# Binder mutations against a SAM-dependent chlorinase/fluorinase

The target is a SAM-dependent chlorinase/fluorinase from Desulfovibrionales, possibly a single domain of it.

Target sequence: MGSGQAPALVVKHVMRAVIVLLTDFGHLDPYTGQMKGVLLREAPDARIVDLCHEVEAHNILQAGFLLQASYQHFPPQSIFLGVVDPGVGSSRSIVLAERENQLFLAPDNGLLSFLIDEPVSWWRIDAQAYAAGNTFHGRDIFAPIAARLALGAAPQAFGSRIGPDMIMRRDFIWAEIGNRAIDCTVLHVDRFGNCLLNLRAENFPALPRTWALDDGRSVVTTATYADLAPGQIGLLAGSQGVLELAVNQGDCARTLGLCPGRNIRLTQKDIPHQ

Starting minibinder sequence: MSEDDRFVLTVLNSASIRMIEAAKKGDKKEYRRLLRKFRKTMKEAKDPKEVMRELRRFVRAWLKRKGL

Here is the predicted structure of the unmutated complex.
């Protein structure tokens, strides 16, 4: 911020950078607040958006899903900080991705795997250029870099260009389908108890109508919540681009004992021919 | 479409996407594995013509969405 005086005569309208935060820090402790403090000190005109801080601790799959489901809803030049790092304090690299006009800053732990097969530019961050000996990389490394990006610094100022083959791919297992069953994983549970699954809705336009869970409970494929009877379990396309399990007038996750990372099997039920 | 053929189509749709992705990565082992699964699953179809018609429609739409 060592710039001289702003011109008094003409001020161009400049889009405020949007900095979007995704962490597993929660809201109980001051960690997200400290990150925001650094962001505001270094880039006072940036708009800070809390995407989610309630990622289950160390859950890279959930974090990657939430970011993948969200980034297209943000304006150009948005900067996404994904700080979910089970290997904090290790020698793990920090990576920066540029997709079109958006930037993504995250540990190289698989969080950005959804970008590897996209037309994306990648940089490995030279983290040694930042505060040494600290125990909170979110505040002391990620936030300062994001602030400088928000002020217009180019990605190459922070590190070396690398190819996508240098990025850790944590291959999130998309559902296996076979033997009249789908083995899938809960990626996220929303506040209503709906269980978002590792099944892209666009990939499954013609699902069977009736399924059984391993405990024998029935699941019905449906287009909308309104088609379910009270207490009935449905499988449907939700607003996040994936299939979800839901209970009409109930909490699906609580009813089924599900949480992010839990595996489930949906087995096709036989139905009589008409 | 019968419920049996809905399941067949579900498997074939998934296998087809994964085969396209494997081909893009040059992963020949995965491609061949998926092709074997595809062929086995297609033999289970009650109405192969309807299943293949719906599969082609799905793959065409998917490729369009991915800019391929």
């Amino acid at each position: 911020m060592g710039s001289g005086q702003a011109p008094a005569l003409v001020v161009k309208h400049v889009m405020r950078a949007v900095i979007v935060l995704l962490t597993d820090f929660g809201h109980l402790d001051p960690y997200t607040g400290q990150m925001k403090g650094v962001l505001l000190r270094e880039a006072p005109d940036a708009r800070i958006v809390d995407l989610c801080h309630e990622v289950e601790a160390h859950n890279i799959l959930q974090a990657g899903f939430l970011l993948q489901a969200s980034y297209q809803h943000f304006p150009p030049q948005s900067i996404f900080l994904g700080v979910v790092d089970p290997g904090v304090g290790s020698s793990r690299s920090i990576v920066l991705a540029e997709r079109e006009n958006q930037l993504f800053l995250a540990p190289d732990n698989g969080l950005l795997s959804f970008l590897i097969d996209e037309p994306v530019s990648w940089w490995r961050i030279d983290a040694q250029a930042y505060a040494a000996g600290n125990t909170f990389h979110g505040r002391d490394i990620f936030a300062p870099i994001a602030a400088r990006l928000a002020l217009g610094a180019a990605p190459q100022a922070f590190g070396s260009r690398i190819g996508p083959d240098m990025i850790m791919r944590r291959d999130f297992i998309w559902a296996e389908i076979g033997n009249r069953a789908i083995d899938c994983t809960v990626l996220h549970v929303d506040r209503f108890g709906n269980c978002l699954l590792n099944l892209r809705a666009e990939n499954f336009p013609a699902l069977p109508r009736t399924w059984a869970l391993d405990d024998g409970r029935s699941v019905v494929t449906t287009a909308t919540y309104a088609d379910l009877a009270p207490g009935q379990i449905g499988l449907l396309a939700g607003s996040q681009g994936v299939l979800e399990l839901a209970v009409n007038q109930g909490d699906c996750a609580r009813t089924l004992g599900l949480c992010p990372g839990r595996n489930i099997r949906l087995t096709q039920k036989d139905i009589p021919h008409q | 479409m019968s419920e049996d053929d809905r399941f067949v189509l579900t498997v074939l749709n998934s296998a087809s996407i994964r085969m396209i992705e494997a081909a893009k990565k040059g992963d020949k082992k995965e491609y061949r594995r998926l092709l074997r699964k595809f062929r086995k699953t297609m033999k289970e179809a009650k109405d192969p013509k309807e299943v293949m018609r719906e599969l082609r429609r799905f793959v065409r739409a998917w490729l369009k969405r991915k800019g391929l």

All structures and binding effects described here were computed, not observed in experiments.

## 1. R18P and F58I

In the starting binder, the first lead, R18 formed a salt bridge with target E176, and F58 rested against target N203 and P205. Our calculations indicated that R18P with F58I strongly disfavored complex formation. The mutant had no reliable binding pose. Proline removes the charge and may have disrupted the first helix, although F58I could also have contributed.

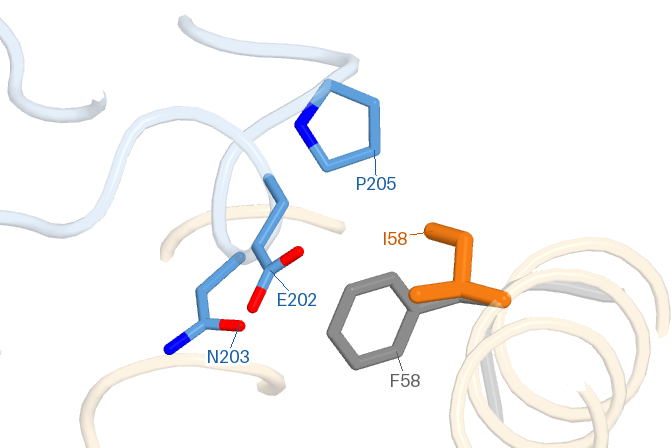
R18P and F58I are the mutations, with F58I shown near target E202, N203 and P205 (old side chain gray, new orange, target blue). Only one of the repeated predictions is pictured each time, with dashes for its possible hydrogen bonds; the text follows the consensus of the predictions, so the two can differ.

## 2. K25Q and R65T

Binder K25 paired with target D117 while lying near the like-charged R169, and binder R65 paired with target E202. K25Q with R65T greatly weakened predicted binding, leaving no credible pose. Neutral side chains cannot form these salt bridges, but neither loss was tested alone.

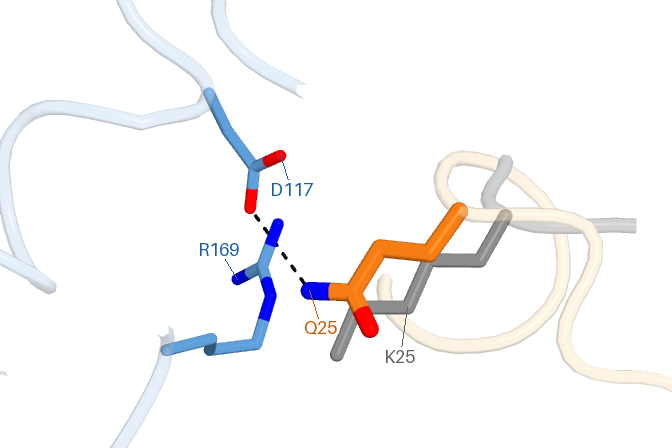
K25Q is shown with target D117 and R169.

## 3. F7E and V11I

Binder F7 nestled among target I177, G178, R180, A181, P208, W211 and Q268, while binder V11 touched I177. Set against the current lead, the F7E/V11I mutant was a far weaker binder in the model and could not be placed with confidence. Burying a carboxylate in that largely nonpolar pocket would be costly, though the bulkier isoleucine may have added strain.

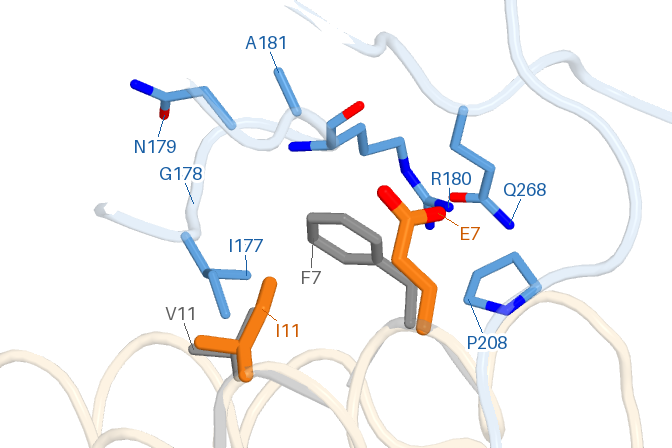
F7E and V11I are shown near target I177, R180, A181 and P208.

## 4. D4N and R6F

Binder D4 made a salt bridge with target R180. Binder R6 lay along target L207 and P208, close to the positive R209. When D4N and R6F were introduced, the predicted complex was much weaker, with no dependable pose. The lost charge pair or a poorly fitting aromatic ring could have been responsible.

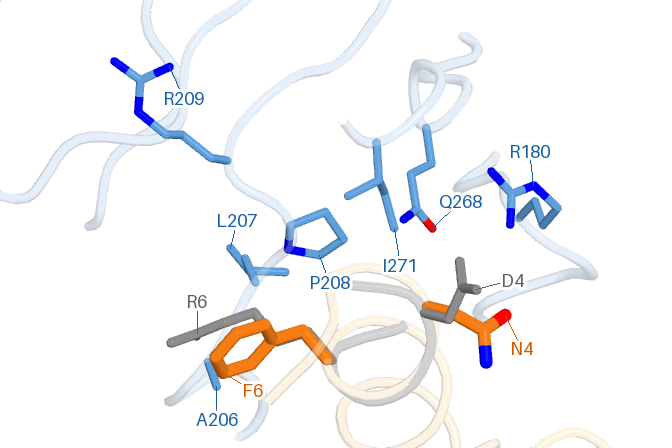
R6F and D4N are shown near target R180, L207, P208 and R209.

## 5. V11N and F58H

Binder V11 and F58 covered target I177 and the N203/P205 patch, respectively. The computed effect of V11N with F58H was to weaken binding. N11 still touched I177, but H58 kept only P205, and binder R65 lost its salt bridge to target E202. Both replacements put polar groups against nonpolar surfaces, probably a poor match.

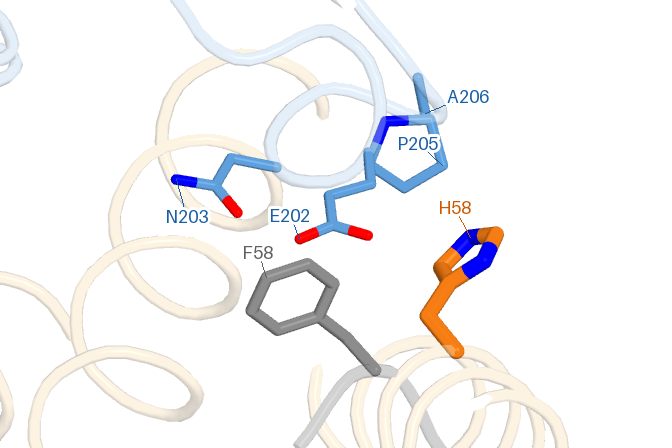
F58H is shown with target E202, N203, P205 and A206.

## 6. E3L

Binder E3 formed a salt bridge with target R209, hydrogen-bonded to its backbone and touched I271. Its own backbone bonded to target Q268. The calculation for E3L gave far weaker binding, and no trustworthy pose emerged. Leucine has no side-chain hydrogen-bonding group, which suggested that this site preferred a polar residue.

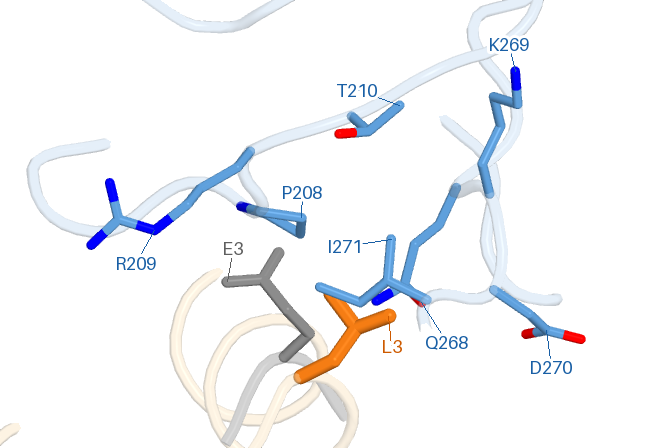
E3L is shown near target R209, Q268 and I271.

## 7. E3V and R6Y

Binder E3 engaged target R209 and Q268, and binder R6 leaned on target L207 and P208. Our calculations indicated that E3V with R6Y strongly disfavored the complex, whose geometry remained uncertain. This pair repeated two features of earlier mutants, a nonpolar residue at position 3 and a ring at position 6, and either might explain the result.

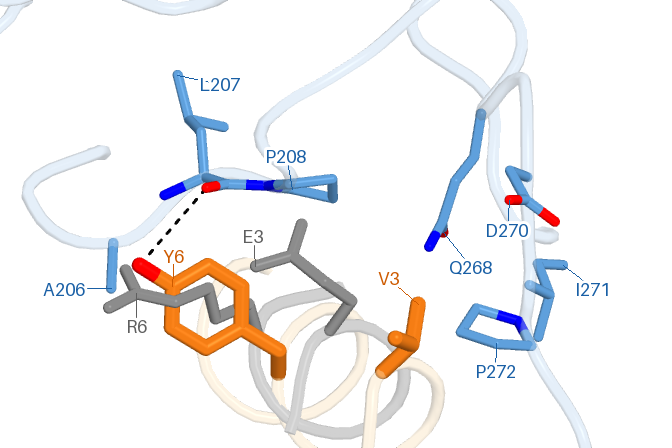
E3V and R6Y are shown near target L207, P208, Q268 and I271.

## 8. F58M

Binder F58, in the third helix, contacted target N203 and P205. F58M strengthened predicted binding and became the current lead. M58 lay against target P205 and A206. Elsewhere, binder N13 and R18 gained hydrogen bonds to the backbones of target N203 and W174, and binder R6 and K25 escaped nearby positive charges, although the R65 salt bridge was lost. Flexible methionine may have let this particular design settle more comfortably.

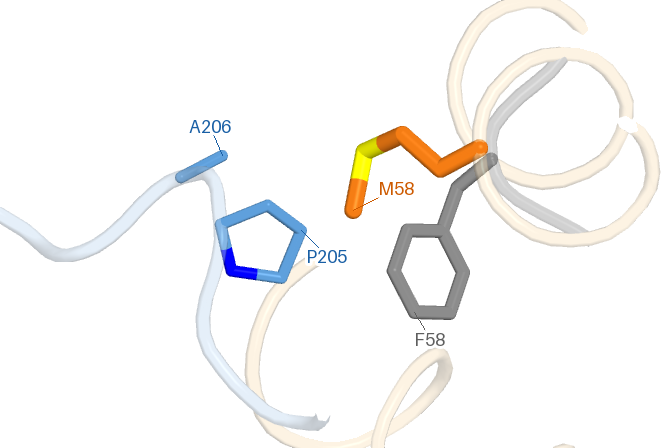
F58M is shown with target P205 and A206.

## 9. V11A and S14D

Binder V11 touched target I177, and binder S14 touched target F204. Relative to the current lead, the V11A/S14D mutant was predicted to be a stronger binder, and both mutations were carried forward. A11 kept the I177 contact, while D14 lay against I177 and hydrogen-bonded to its backbone. Binder W62 bonded to target N203, and binder R65 re-engaged target E202. A smaller side chain beside a good hydrogen-bond acceptor plausibly improved the fit.

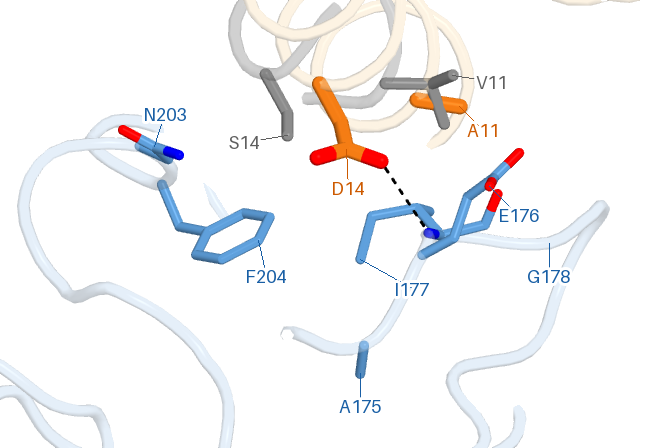
S14D and V11A are shown near target I177, N203 and F204.

## 10. E3M and K66A

Binder E3 hydrogen-bonded to target R209 and Q268, and binder K66 formed a salt bridge with target E202. With E3M and K66A introduced, the modelled complex was weaker. M3 merely rested on target D270, and A66 found no lasting partner. Giving up polar interactions at both ends of the binder was a likely cause.

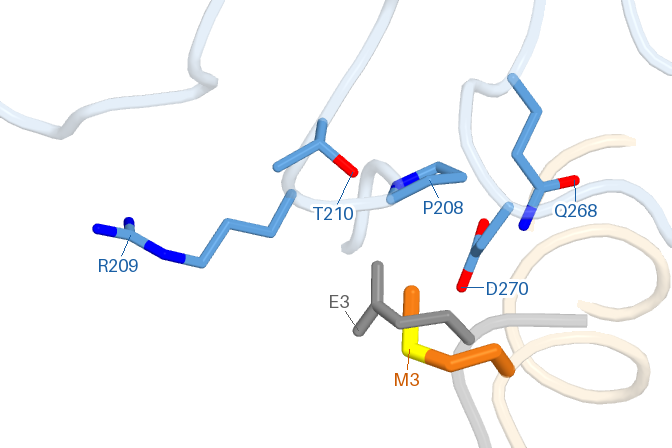
E3M is shown with target R209, Q268 and D270.

## 11. R18V and W62Q

Binder R18 paired with target E176 and bonded to the backbone of W174 and A175. Binder W62 hydrogen-bonded to target N203. The predicted effect of R18V with W62Q was to weaken binding sharply. Neither new residue held on to the target, the binder shifted, and its D14 lost contact with target I177. Valine lacks arginine's reach and charge, a likely factor, although W62Q may have shared the cost.

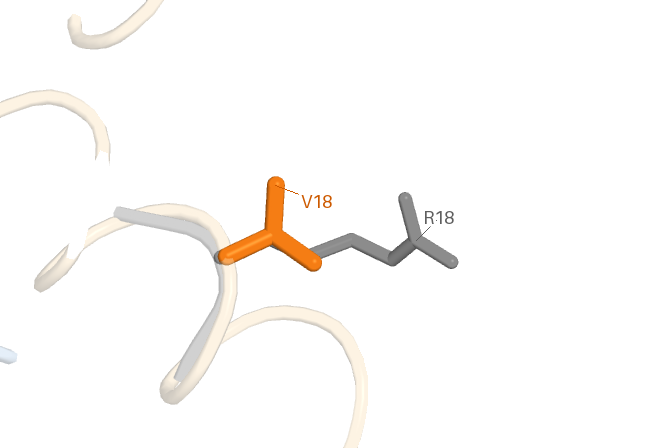
The binder mutation R18V is shown in close-up.

## 12. E3I

Binder E3 still lay against target R209 and bonded to its backbone. The calculation for E3I gave weaker binding. I3 kept only the main-chain hydrogen bond to target Q268, while binder D14 switched from target I177 to N203 and binder W62 lost its bond. As a lone mutation, E3I strengthened the inference that nonpolar side chains did not suit position 3.

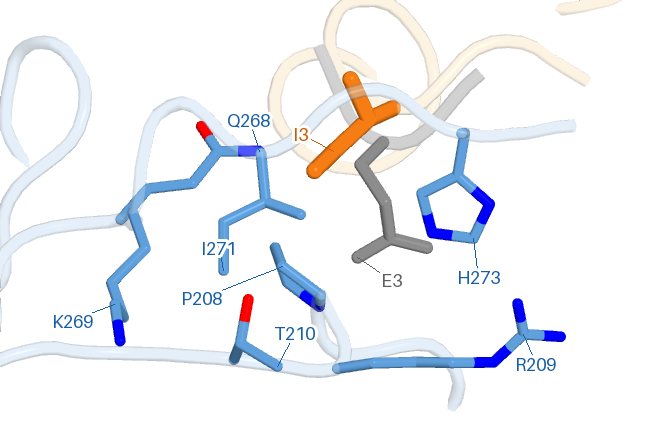
E3I is shown with target P208, R209 and Q268.

## 13. E3T and R33H

Binder E3 contacted target R209 and Q268, while binder R33, in the second helix, made a salt bridge with target E176. Our calculations indicated that E3T with R33H was roughly neutral toward complex formation, and the current lead was kept. T3 retained the Q268 bond and touched target D270, and H33 hydrogen-bonded to E176. The R209 bond was lost here too, so polarity at position 3 may have mattered more than that specific contact.

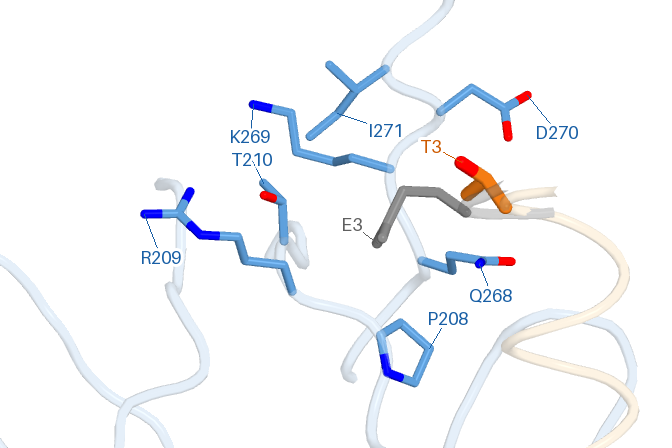
E3T is shown with target R209, Q268 and D270.

## 14. R6M and T10V

Binder R6 lay across target A206, L207 and P208. Binder T10 touched target F204 and bonded to the A206 backbone. R6M with T10V strengthened predicted binding, and the mutant became the current lead. M6 covered the same nonpolar stretch without a charge, while V10 gave up the hydrogen bond and contacted target I177 and F204. Better hydrophobic matching may have helped, but the individual contributions were not separated.

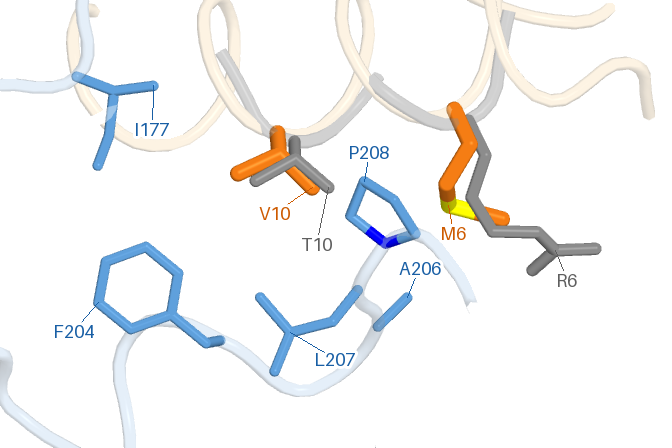
T10V and R6M are shown near target I177, F204, A206, L207 and P208.

## 15. F7L and K66N

Binder F7 filled the pocket lined by target R180, A181, P208, W211 and Q268, and binder K66 paired with target E202. The F7L/K66N mutant was modelled as about equivalent to the current lead and was not adopted. L7 kept those pocket contacts and reached target N179 and I182. N66 only grazed E202, and binder D4 lost its salt bridge to target R180. The pocket apparently needed hydrophobic bulk more than an aromatic ring.

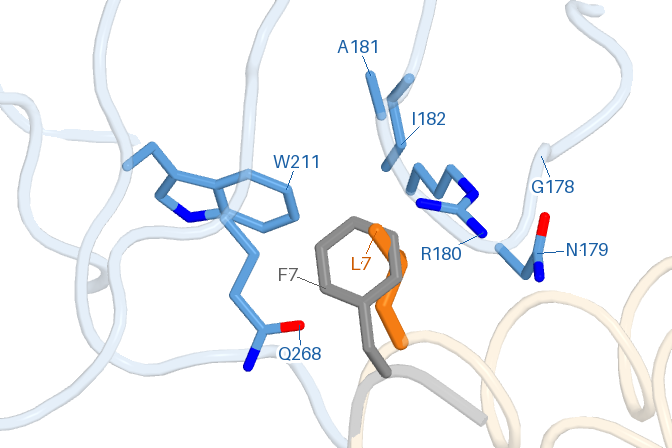
F7L is shown with target R180, A181, I182 and W211.

## 16. V10S and M58F

Binder V10 sat against target I177 and F204, and binder M58 touched target P205. When V10S and M58F were introduced, the predicted complex was tighter, and both were kept. S10 restored the hydrogen bond to the target A206 backbone, and F58 covered P205 and A206. Binder D14 moved from target I177 to N203, and binder D4 gained a backbone bond to target R180. Because F58M had helped earlier, the preferred residue at 58 may have depended on its surroundings, or V10S may have supplied the gain.

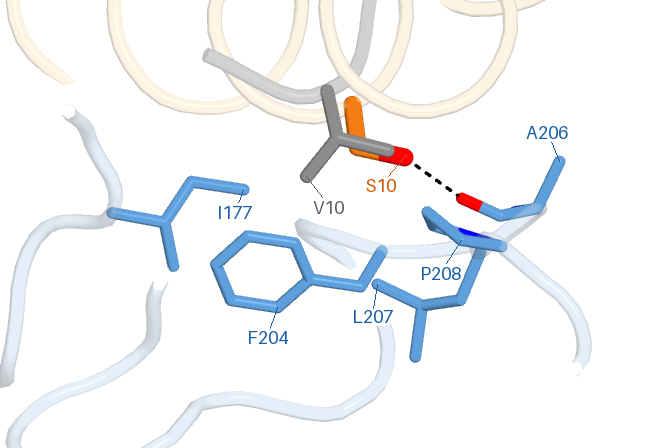
V10S is shown with target I177, F204 and A206.

## What the target wants from a binder

The mutant from trial 16 was the best design, with a confidently modelled interface and far stronger predicted binding than the start. Its net mutations were R6M, T10S, V11A and S14D.

Final sequence: MSEDDMFVLSALNDASIRMIEAAKKGDKKEYRRLLRKFRKTMKEAKDPKEVMRELRRFVRAWLKRKGL

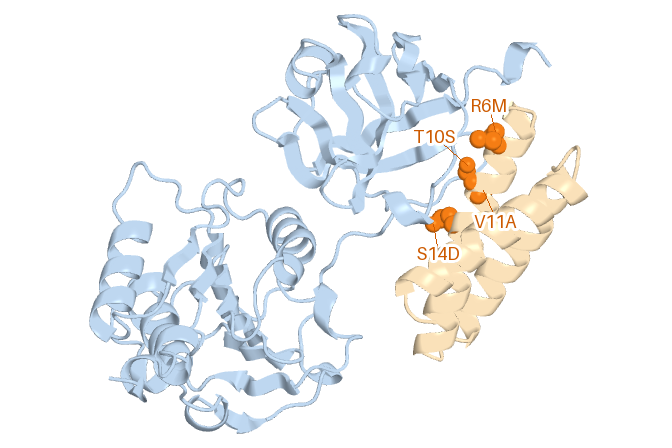
The final complex is shown with the target in pale blue, the binder in pale orange and side chains that differ from the start as orange spheres.

The predictions favored a nonpolar core centered on the binder's first helix: phenylalanine or leucine at 7 in the target's A181/P208/W211 pocket, methionine at 6 along target A206 to P208, and alanine at 11 against target I177. From the third helix, phenylalanine or methionine at 58 covered target P205. Serine at 10 and aspartate at 14 supplied hydrogen bonds to target A206 and N203, although valine also served at 10.

Around this core, the models favored a polar residue at binder position 3, D4 facing target R180, and R18 with R33 and K37 around target E176. Binder K25 paired with target D117, and binder W62 and K66 engaged target E202, though the K66 salt bridge appeared dispensable.

The predictions argued most directly against nonpolar side chains at binder position 3. On the less certain evidence of paired mutations, they also disfavored aromatic rings at 6, a charge at 7, polar replacements at 11 and 58, and loss of the arginine at 18.